# A nanobody against an ArsR-family regulator

The starting design is a nanobody (VHH) for which the prediction finds no settled position on its target, an ArsR-family transcriptional regulator from Geovibrionaceae. All structures and outcomes here are computed, and none is measured.

Target sequence, possibly one domain of the protein: MENKVDVFKALGDNNRLRILSMLNVRELCVCEINAVLKVSMSTISSHLKILRNAGLVTSRKDGRWIIYRLETSNGERAALIRQSLGFIAEEQDIKDDLKKLGTVSPENCSTV

Starting nanobody: EVQLVESGGGLVQPGGSLRLSCAASGGSIYESFRGWFRQAPGKEREFVAAIYPKQGIRAYADSVKGRFTISADNSKNTAYLQMNSLKPEDTAVYYCAKISRSRKVDWGQGTLVTVSS

Predicted starting complex, target first:
């Protein structure tokens, strides 16, 4: 029961839902998420840790960057993500985030 | 590897319309297609419009909202930018771009749009 509760706890935050909505578009680094959310890099990293520990996102290294993407190999979690993002898709904050994301290029992400 | 070729640029009077096309080869335009950018003389390349077909989301720069419409046609492997009510400030080289799931950005060669009397 406890591991499944962590999934629902991870979904129960405004910033984490916004992060998931952006990752539904493409994989992102922390700097790209920061460009949209305007919260500190450390806050975003903490949110991503919570999401990863809940099995909702995964990561890989690409040089010195860590790249995050939605978990797609677990059918139950993928279905929860899809339903949760569908529930919030028409929220103005989500629409605004995705518009801002459209202006963010991986090439513009700071090095380091 | 996807190759992107822009077309449809030209000279048009203020208030006129043009439709830009971005034809893709070597891959589907629906996968990771991002949109259109432009670069005016002496300026940096700026965002114009993006489409996220799977999410059903279209995004536009504030300067083009209500005048430009982005779309894609998978059967023709082509994306479009319909530009209406053109202004002299829209004069630029227009580029289409695709960002792959692996974050690689592919750019086209550009097509010039000139809005002038």
């Amino acid at each position: 029961m406890e591991n499944k509760v962590d999934v629902f706890k991870a979904l129960g935050d405004n910033n984490r839902l916004r992060i998931l909505s952006m990752l539904n578009v493409r994989e992102l680094c922390v700097c790209e998420i920061n460009a949209v959310l305007k919260v500190s890099m450390s806050t975003i990293s903490s949110h991503l840790k919570i999401l990863r520990n809940a099995g909702l996102v995964t990561s890989r290294k690409d040089g010195r960057w860590i790249i995050y993407r939605l978990e797609t190999s677990n059918g139950e979690r993928a279905a929860l993500i899809r339903q949760s993002l569908g529930f919030i898709a028409e929220e103005q904050d989500i629409k605004d985030d995705l518009k801002k994301l459209g202006t963010v290029s991986p090439e513009n992400c700071s090095t380091v | 590897e996807v190759q992107l070729v822009e077309s449809g640029g030209g000279l048009v009077q203020p208030g006129g319309s043009l439709r830009l096309s971005c034809a893709a080869s070597g891959g589907s335009i629906y996968e990771s297609f991002r949109g259109w950018f432009r670069q005016a003389p002496g300026k940096e390349r700026e965002f114009v419009a993006a489409i996220y077909p799977k999410q059903g989301i279209r995004a536009y720069a504030d300067s083009v909202k209500g005048r430009f419409t982005i779309s894609a046609d998978n059967s023709k492997n082509t994306a479009y930018l319909q530009m209406n009510s053109l202004k002299p400030e829209d004069t630029a080289v227009y580029y289409c771009a695709k960002i792959s799931r692996s974050r690689k950005v592919d750019w086209g060669q550009g097509t010039l749009v000139t809005v002038s009397s």

Numbering is sequential along each chain and follows no antibody scheme. Each trial mutates the parent, meaning the best design so far, and is compared with it. Mutations are always in the binder, within its variable loops CDR1, CDR2 and CDR3.

## The CDR3 and CDR2 loops

Trial 1 makes Ser102→Thr in CDR3, where the uncertain starting pose leaves the serine's partners unknown. The variant is predicted to bind more tightly and becomes the parent. Thr102 rests against target Glu27. Threonine keeps the hydroxyl and adds a methyl group, which may supply contact surface and restrict the loop's movement.

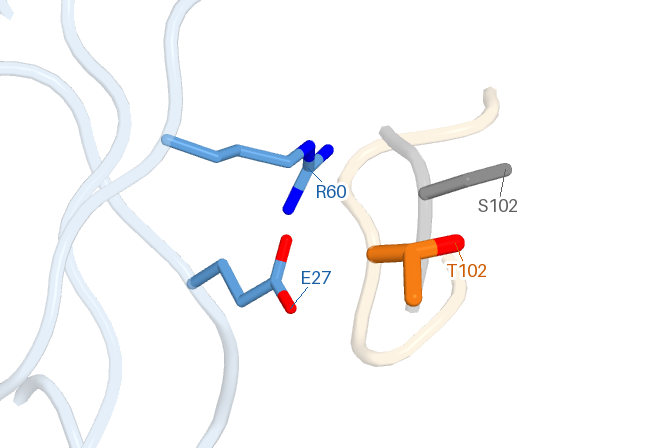
Ser102→Thr beside target Glu27 and Arg60, with the old side chain gray, the new one orange and target residues blue. Dashes in these pictures mark polar contacts in a single prediction; a bond that most other predictions lack is treated as absent in the text.

Trial 2, Arg58→Thr, replaces a CDR2 arginine that only grazes target Lys99. Predicted binding is essentially unchanged, and the parent stays. Threonine is just as marginal a neighbour of Lys99, which suggests that this position is too peripheral for its charge to matter much.

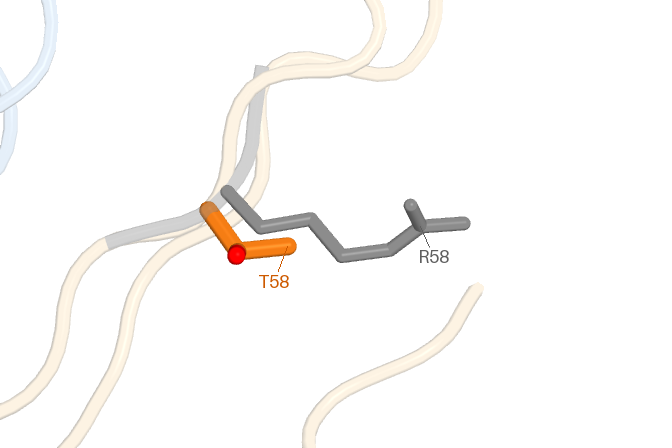
Arg58→Thr, with no target residue near enough to be drawn.

Trial 3 combines Ala50→Ile + Arg101→Trp + Thr102→Glu. Ala50 lies against target Gly102, and Thr102 against target Glu27. Arg101 hydrogen-bonds to the backbone of target Asn24 and Val25, and its own backbone pairs with that of Glu27. The variant comes out behind in the prediction and has no reliable placement. Tryptophan lacks arginine's array of hydrogen-bond donors, glutamate could repel Glu27, and isoleucine could crowd Gly102, but these effects cannot be separated.

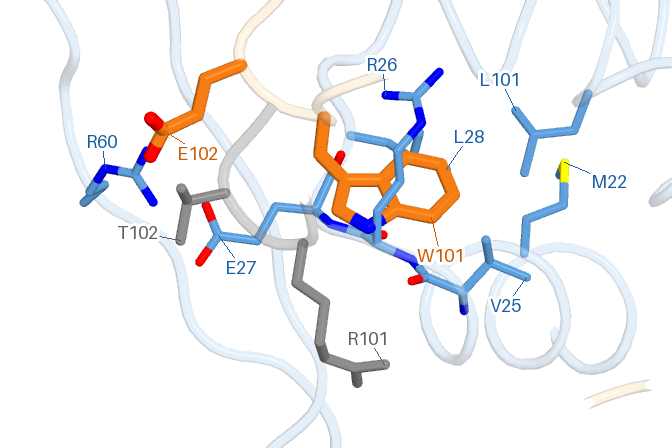
Arg101→Trp + Thr102→Glu overlaid on the parent's pose, near target Val25, Arg26, Glu27 and Arg60.

Trial 4 makes Ser100→Val + Arg101→Lys + Arg103→Ile. Ser100 brushes target Arg26, and Arg101 holds the target backbone. Arg103 forms a salt bridge with target Glu32 and lies along Glu27, Leu28, Ile67 and Pro106, close to the like charge of Arg26. Predicted binding is greatly reduced, and no dependable pose emerges. Isoleucine cannot form the salt bridge, and lysine, though still positive, may not reproduce the hydrogen-bond geometry of Arg101.

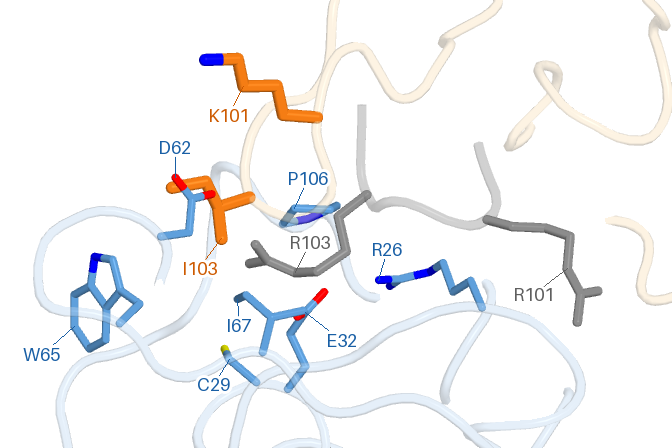
Arg101→Lys + Arg103→Ile on the parent's pose, with target Arg26, Glu32, Ile67 and Pro106.

## The target helix around Leu98 and the neighbouring acidic patch

Trial 5 introduces Glu31→Asp + Phe33→Asp + Gln55→Glu. Glu31 has no steady partner, while Phe33 meets target Gly102 and Gln55 meets target Leu98. The variant scores far below the parent, and its position is unresolved. A plausible cause is the cost of stripping water from two new carboxylates against an uncharged patch.

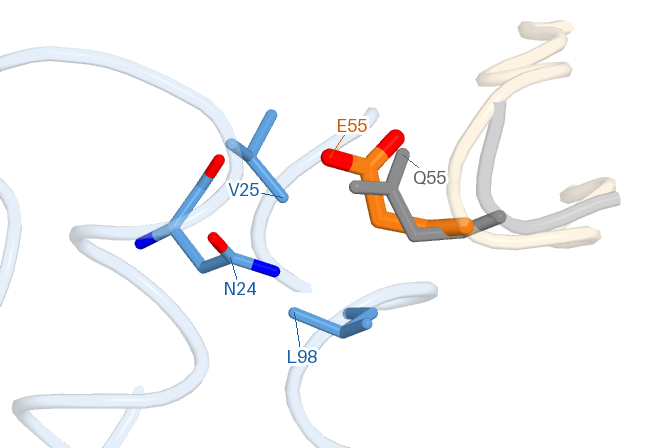
Gln55→Glu on the parent's pose, beside target Asn24, Val25 and Leu98.

Trial 6, Arg58→Ser + Arg101→Phe + Arg103→Asn, replaces the arginine near target Lys99, the one bonded to the target backbone and the one paired with target Glu32. The variant is predicted to bind much more weakly, with no clear pose. Since Arg58 proves replaceable in trial 2, the CDR3 mutations are the likelier cause.

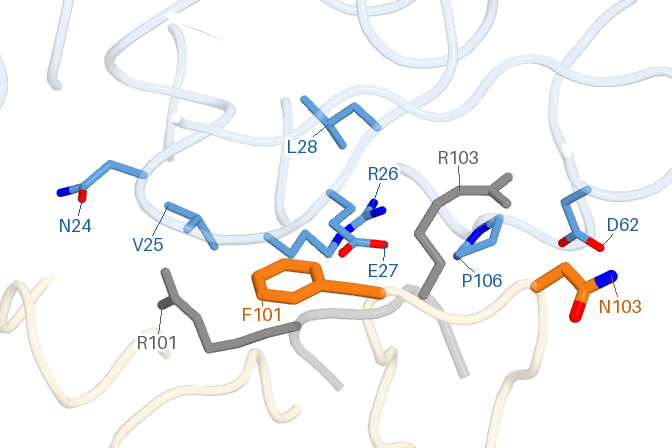
Arg101→Phe + Arg103→Asn on the parent's pose, near target Asn24, Val25, Glu27 and Pro106.

Trial 7 pairs Tyr52→Asn + Arg103→Lys, again changing the partner of target Glu32. Tyr52 contacts target Val25, Leu98, Leu101 and Gly102 and hydrogen-bonds to the backbone of that helix. The variant falls far behind in the prediction and cannot be placed reliably. Keeping a positive charge at 103 is therefore not enough here. Asparagine may be too small and polar for the hydrophobic patch, lysine may be a poor substitute for arginine's flat guanidinium group, or both.

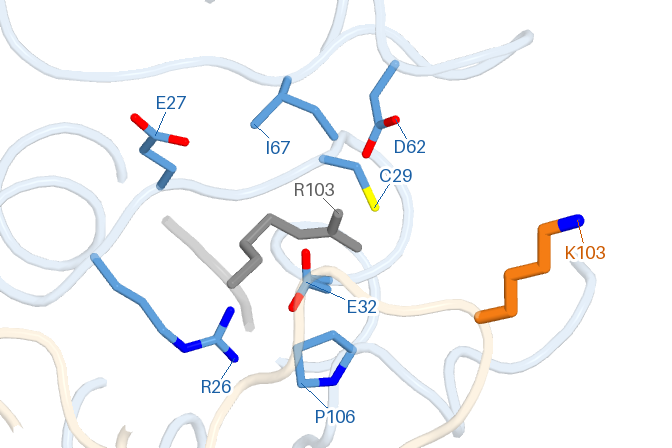
Arg103→Lys on the parent's pose, among target Glu27, Glu32, Ile67 and Pro106.

Trial 8 makes Phe33→Trp + Ile57→Val, at residues touching target Gly102 and target Leu98 and Lys99, respectively. Predicted binding is improved, and both mutations carry forward. Trp33 still covers Gly102 and now hydrogen-bonds to its backbone, while Val57 keeps isoleucine's partners. Elsewhere, binder Gln55, Ala59 and Ile99 gain contact with target Val25, Gly102 and Ser105, respectively. The indole NH offers a donor that phenylalanine lacks, though the smaller valine may also help the surfaces settle together.

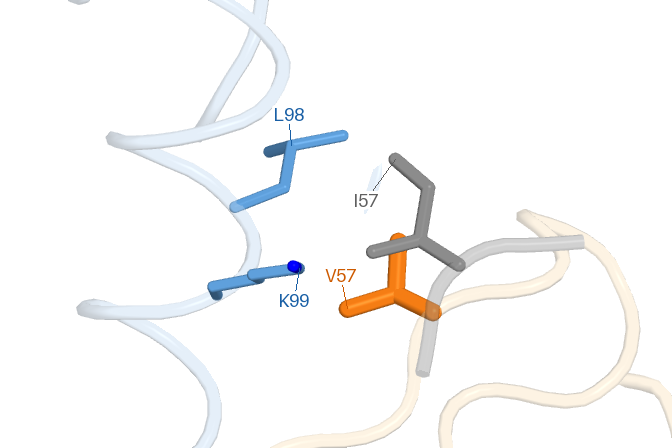
Ile57→Val beside target Leu98 and Lys99.

## The surface spanning target Val25, Gly102 and Pro106

Trial 9 combines Tyr52→Leu + Arg103→Gly + Val105→Thr. In this parent Tyr52 touches target Val25, Leu101 and Gly102, Arg103 bridges to target Glu32, and Val105 leans on target Pro106. The variant scores far below the parent and lacks a settled pose. Glycine removes the salt bridge and may loosen CDR3, a likely cost, although no mutation is isolated here.

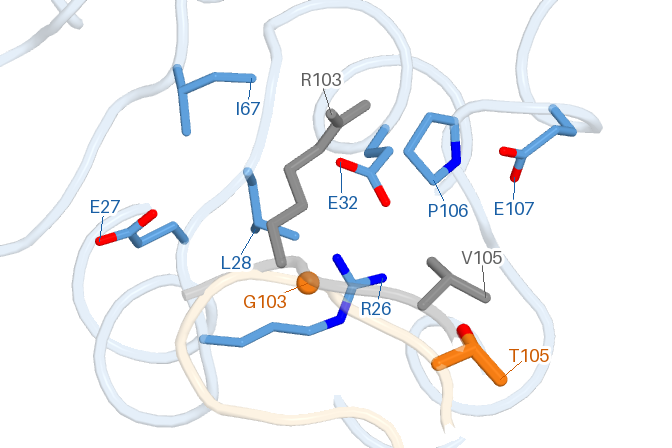
Arg103→Gly + Val105→Thr with target Glu27, Glu32, Ile67 and Pro106.

Trial 10 makes Trp33→Gln + Gln55→Phe, replacing the tryptophan bonded to target Gly102 and the glutamine against target Val25. Predicted binding is about the same, so the parent is retained. Gln33 preserves the backbone hydrogen bond without the ring's packing, and Phe55 reaches target Asn24 as well as Val25. Binder Ala59 and Ile99 lose the contacts gained in trial 8. Gains and losses may simply cancel.

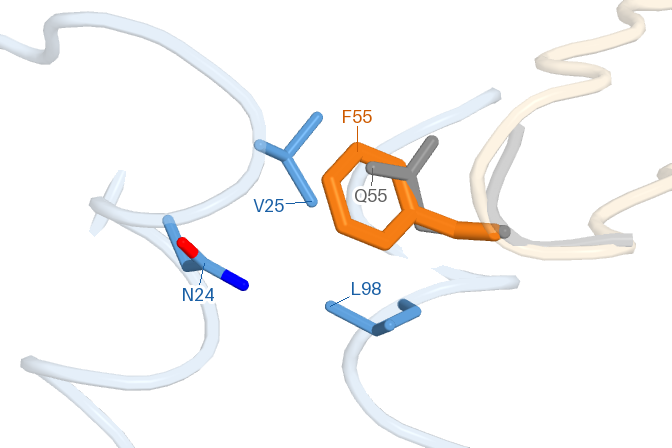
Gln55→Phe beside target Asn24, Val25 and Leu98.

Trial 11, Ala50→Thr, enlarges a residue that now only skims target Gly102. The variant scores about level with the parent and is not kept. Thr50 sits more fully against Gly102, and binder Trp33 and Val105 gain contact with target Val25 and Glu107, respectively. However, Gly102 loses its hydrogen bond from Trp33 and its contact with binder Phe47 and Tyr52. The extra bulk seems only to redistribute contacts.

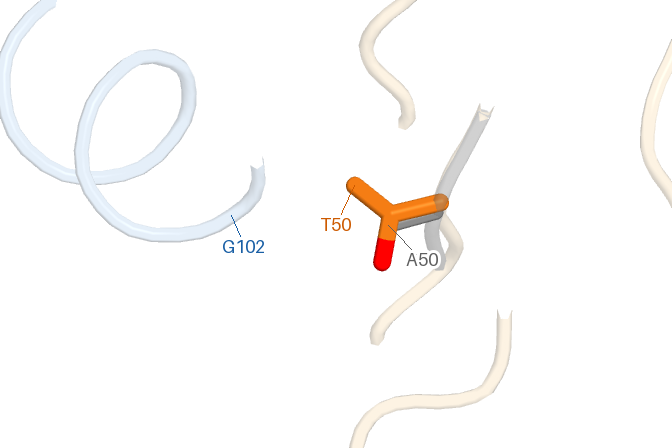
Ala50→Thr next to target Gly102.

Trial 12 introduces Trp33→Gln + Gln55→Leu + Val105→Arg, at residues resting on target Gly102, Val25 and Pro106, respectively. The variant is predicted to bind far more weakly. All three new side chains make only glancing contact. Binder Ile99 also parts from target Ser105 and Arg103 from target Cys29, while Thr102 loses a backbone hydrogen bond to target Arg60. Because Gln33 is tolerated in trial 10, suspicion falls on the other two mutations. A long, charged residue at 105 could well displace CDR3.

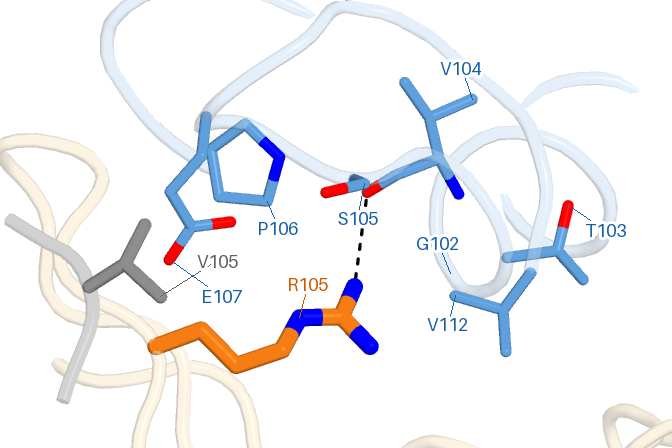
Val105→Arg near target Ser105, Pro106 and Glu107.

Trial 13 combines Trp33→Gln + Tyr52→Leu + Gln55→Phe, changing residues that together cover target Val25, Leu101 and Gly102. The variant comes out far ahead in the prediction and becomes the parent. Gln33 hydrogen-bonds to target Arg26 and to the backbone of Leu101, Gly102 and Val104. Leu52 and Phe55 both press against target Val25 and Leu98, with Phe55 also reaching Asn24, although binder Ala59 and Ile99 lose contact with target Gly102 and Ser105.

Only Leu52 distinguishes this variant from trial 10, so it makes the difference in this setting. Leucine probably covers the hydrophobic patch while leaving room for Gln33 to reach backbone groups that tyrosine screens. Its presence in trial 9 shows that the benefit depends on the accompanying residues.

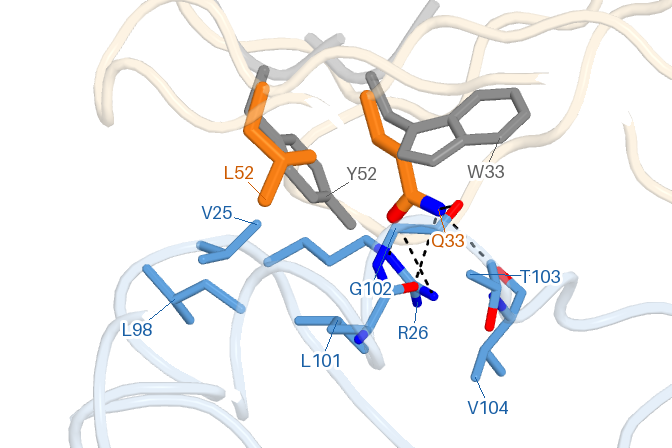
Trp33→Gln + Tyr52→Leu with target Val25, Arg26, Leu98, Leu101, Gly102 and Val104.

## The flanks at target Asn24 and Pro106

Trial 14 makes Phe55→Arg + Ile99→Val + Val105→Ile. Phe55 covers target Asn24, Val25 and Leu98, Ile99 touches target Arg26 and Pro106, and Val105 also meets Pro106. Predicted binding is sharply reduced, and the pose becomes uncertain. A charge on the hydrophobic patch is a plausible cause, though the two subtler mutations could also spoil the fit around the proline.

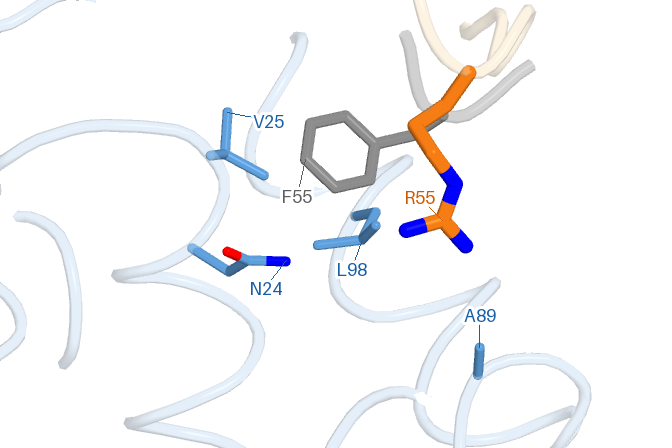
Phe55→Arg on the parent's pose, beside target Asn24, Val25 and Leu98.

Trial 15, Ile99→Val + Arg101→Tyr + Arg103→Ile, shortens the residue against target Arg26 and Pro106 and replaces the arginines bonded to the target's backbone and Glu32. The variant scores far below the parent, with no trustworthy placement. As in trials 4 and 6, the loss of the arginines' polar contacts is a likely explanation.

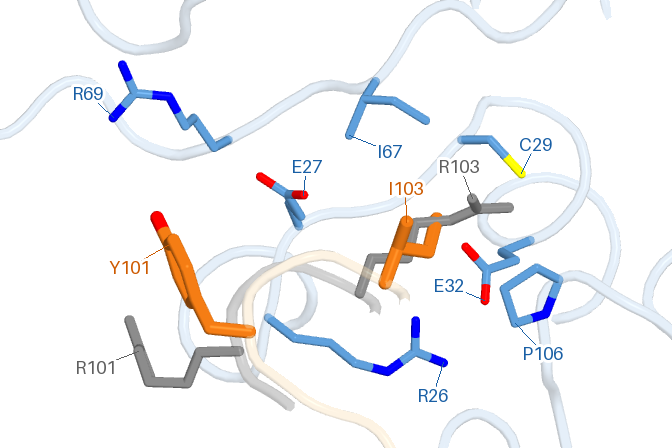
Arg101→Tyr + Arg103→Ile near target Arg26, Glu27, Glu32 and Ile67.

Trial 16 introduces Phe55→Tyr + Arg58→Gln + Arg103→Trp, altering the ring over target Val25 and Leu98, the light touch on Lys99 and the salt bridge to Glu32. The variant is predicted to bind more weakly, although it keeps a defined pose. Tyr55 stays on the patch and hydrogen-bonds to the backbone of target Asn24, while Gln58 remains peripheral. Trp103 retains arginine's packing partners, adds target Trp65 and hydrogen-bonds to Glu32, and binder Ile99 regains target Ser105. The added contacts may not repay the exchange of a salt bridge for a neutral donor.

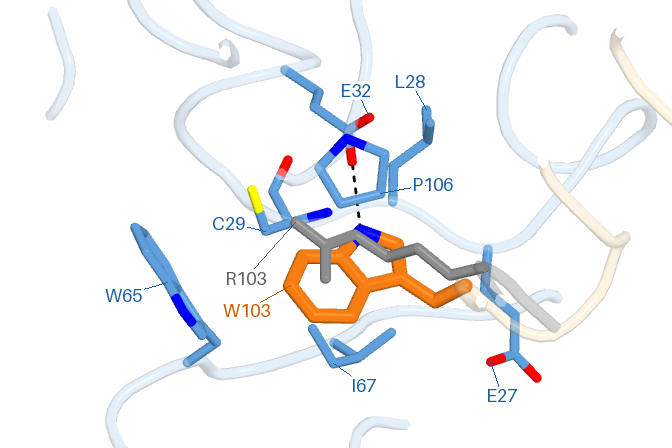
Arg103→Trp among target Glu27, Glu32, Trp65, Ile67 and Pro106.

Trial 17 makes Val105→Pro, at the valine lying against target Pro106. The variant comes out far behind in the prediction and has no definite pose. Here one mutation is responsible. Proline removes a backbone NH and constrains the chain, so it probably distorts the base of CDR3, though no contacts are available to confirm this.

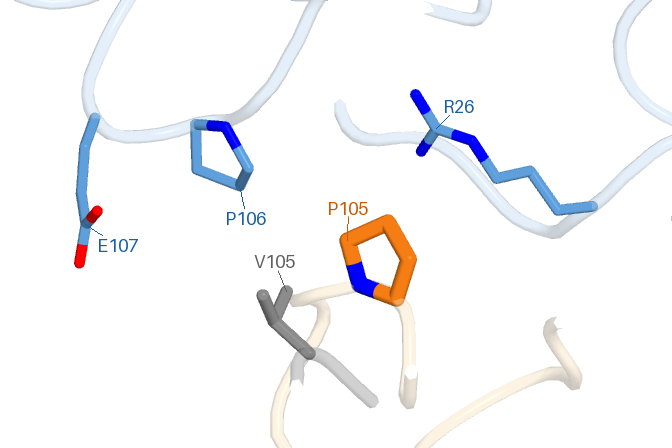
Val105→Pro beside target Arg26, Pro106 and Glu107.

## The interface as a whole

The best design is that of trial 13, which differs from the start by Phe33→Gln + Tyr52→Leu + Gln55→Phe + Ile57→Val + Ser102→Thr. It is predicted to bind far more tightly than the starting design, through a confidently modelled interface.

Final nanobody: EVQLVESGGGLVQPGGSLRLSCAASGGSIYESQRGWFRQAPGKEREFVAAILPKFGVRAYADSVKGRFTISADNSKNTAYLQMNSLKPEDTAVYYCAKISRTRKVDWGQGTLVTVSS

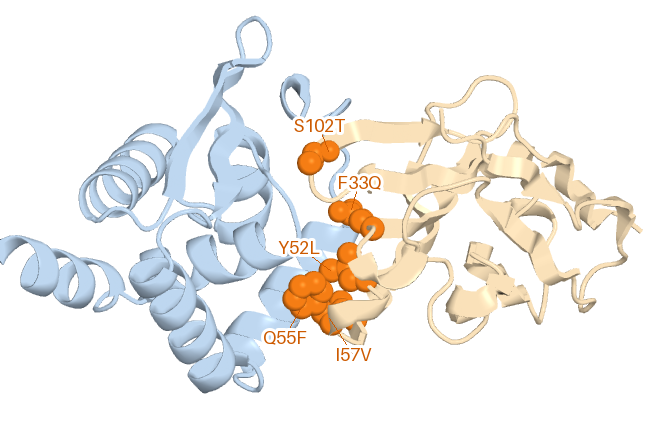
The final complex, with the target pale blue, the binder pale orange and side chains that differ from the start as orange spheres.

On one side of the site, the predictions favor hydrophobic cover next to hydrogen bonds aimed at the target's backbone. Binder Leu52, Phe55 and Val57 cover the patch formed by target Val25 and Leu98, while Gln33 bonds to target Arg26 and the backbone around Gly102. These choices are coupled, as Gln33 and Phe55 bring no predicted gain while position 52 remains tyrosine. Framework residues Phe47 and Trp107 add contacts with target Thr103 and Glu107.

In CDR3, the predictions favor Arg101 against the backbone of target Asn24 and Val25, Thr102 against target Glu27, Arg103 paired with target Glu32, and the aliphatic Ile99 and Val105 around target Pro106. Every variant replacing either arginine falls behind, although neither is ever mutated alone.

Binder positions 50 and 58 accept threonine without predicted benefit. The predictions disfavor proline at 105 and, on the weaker evidence of combined mutations, acidic residues at 33 or 102, either charge at 55, and arginine at 105.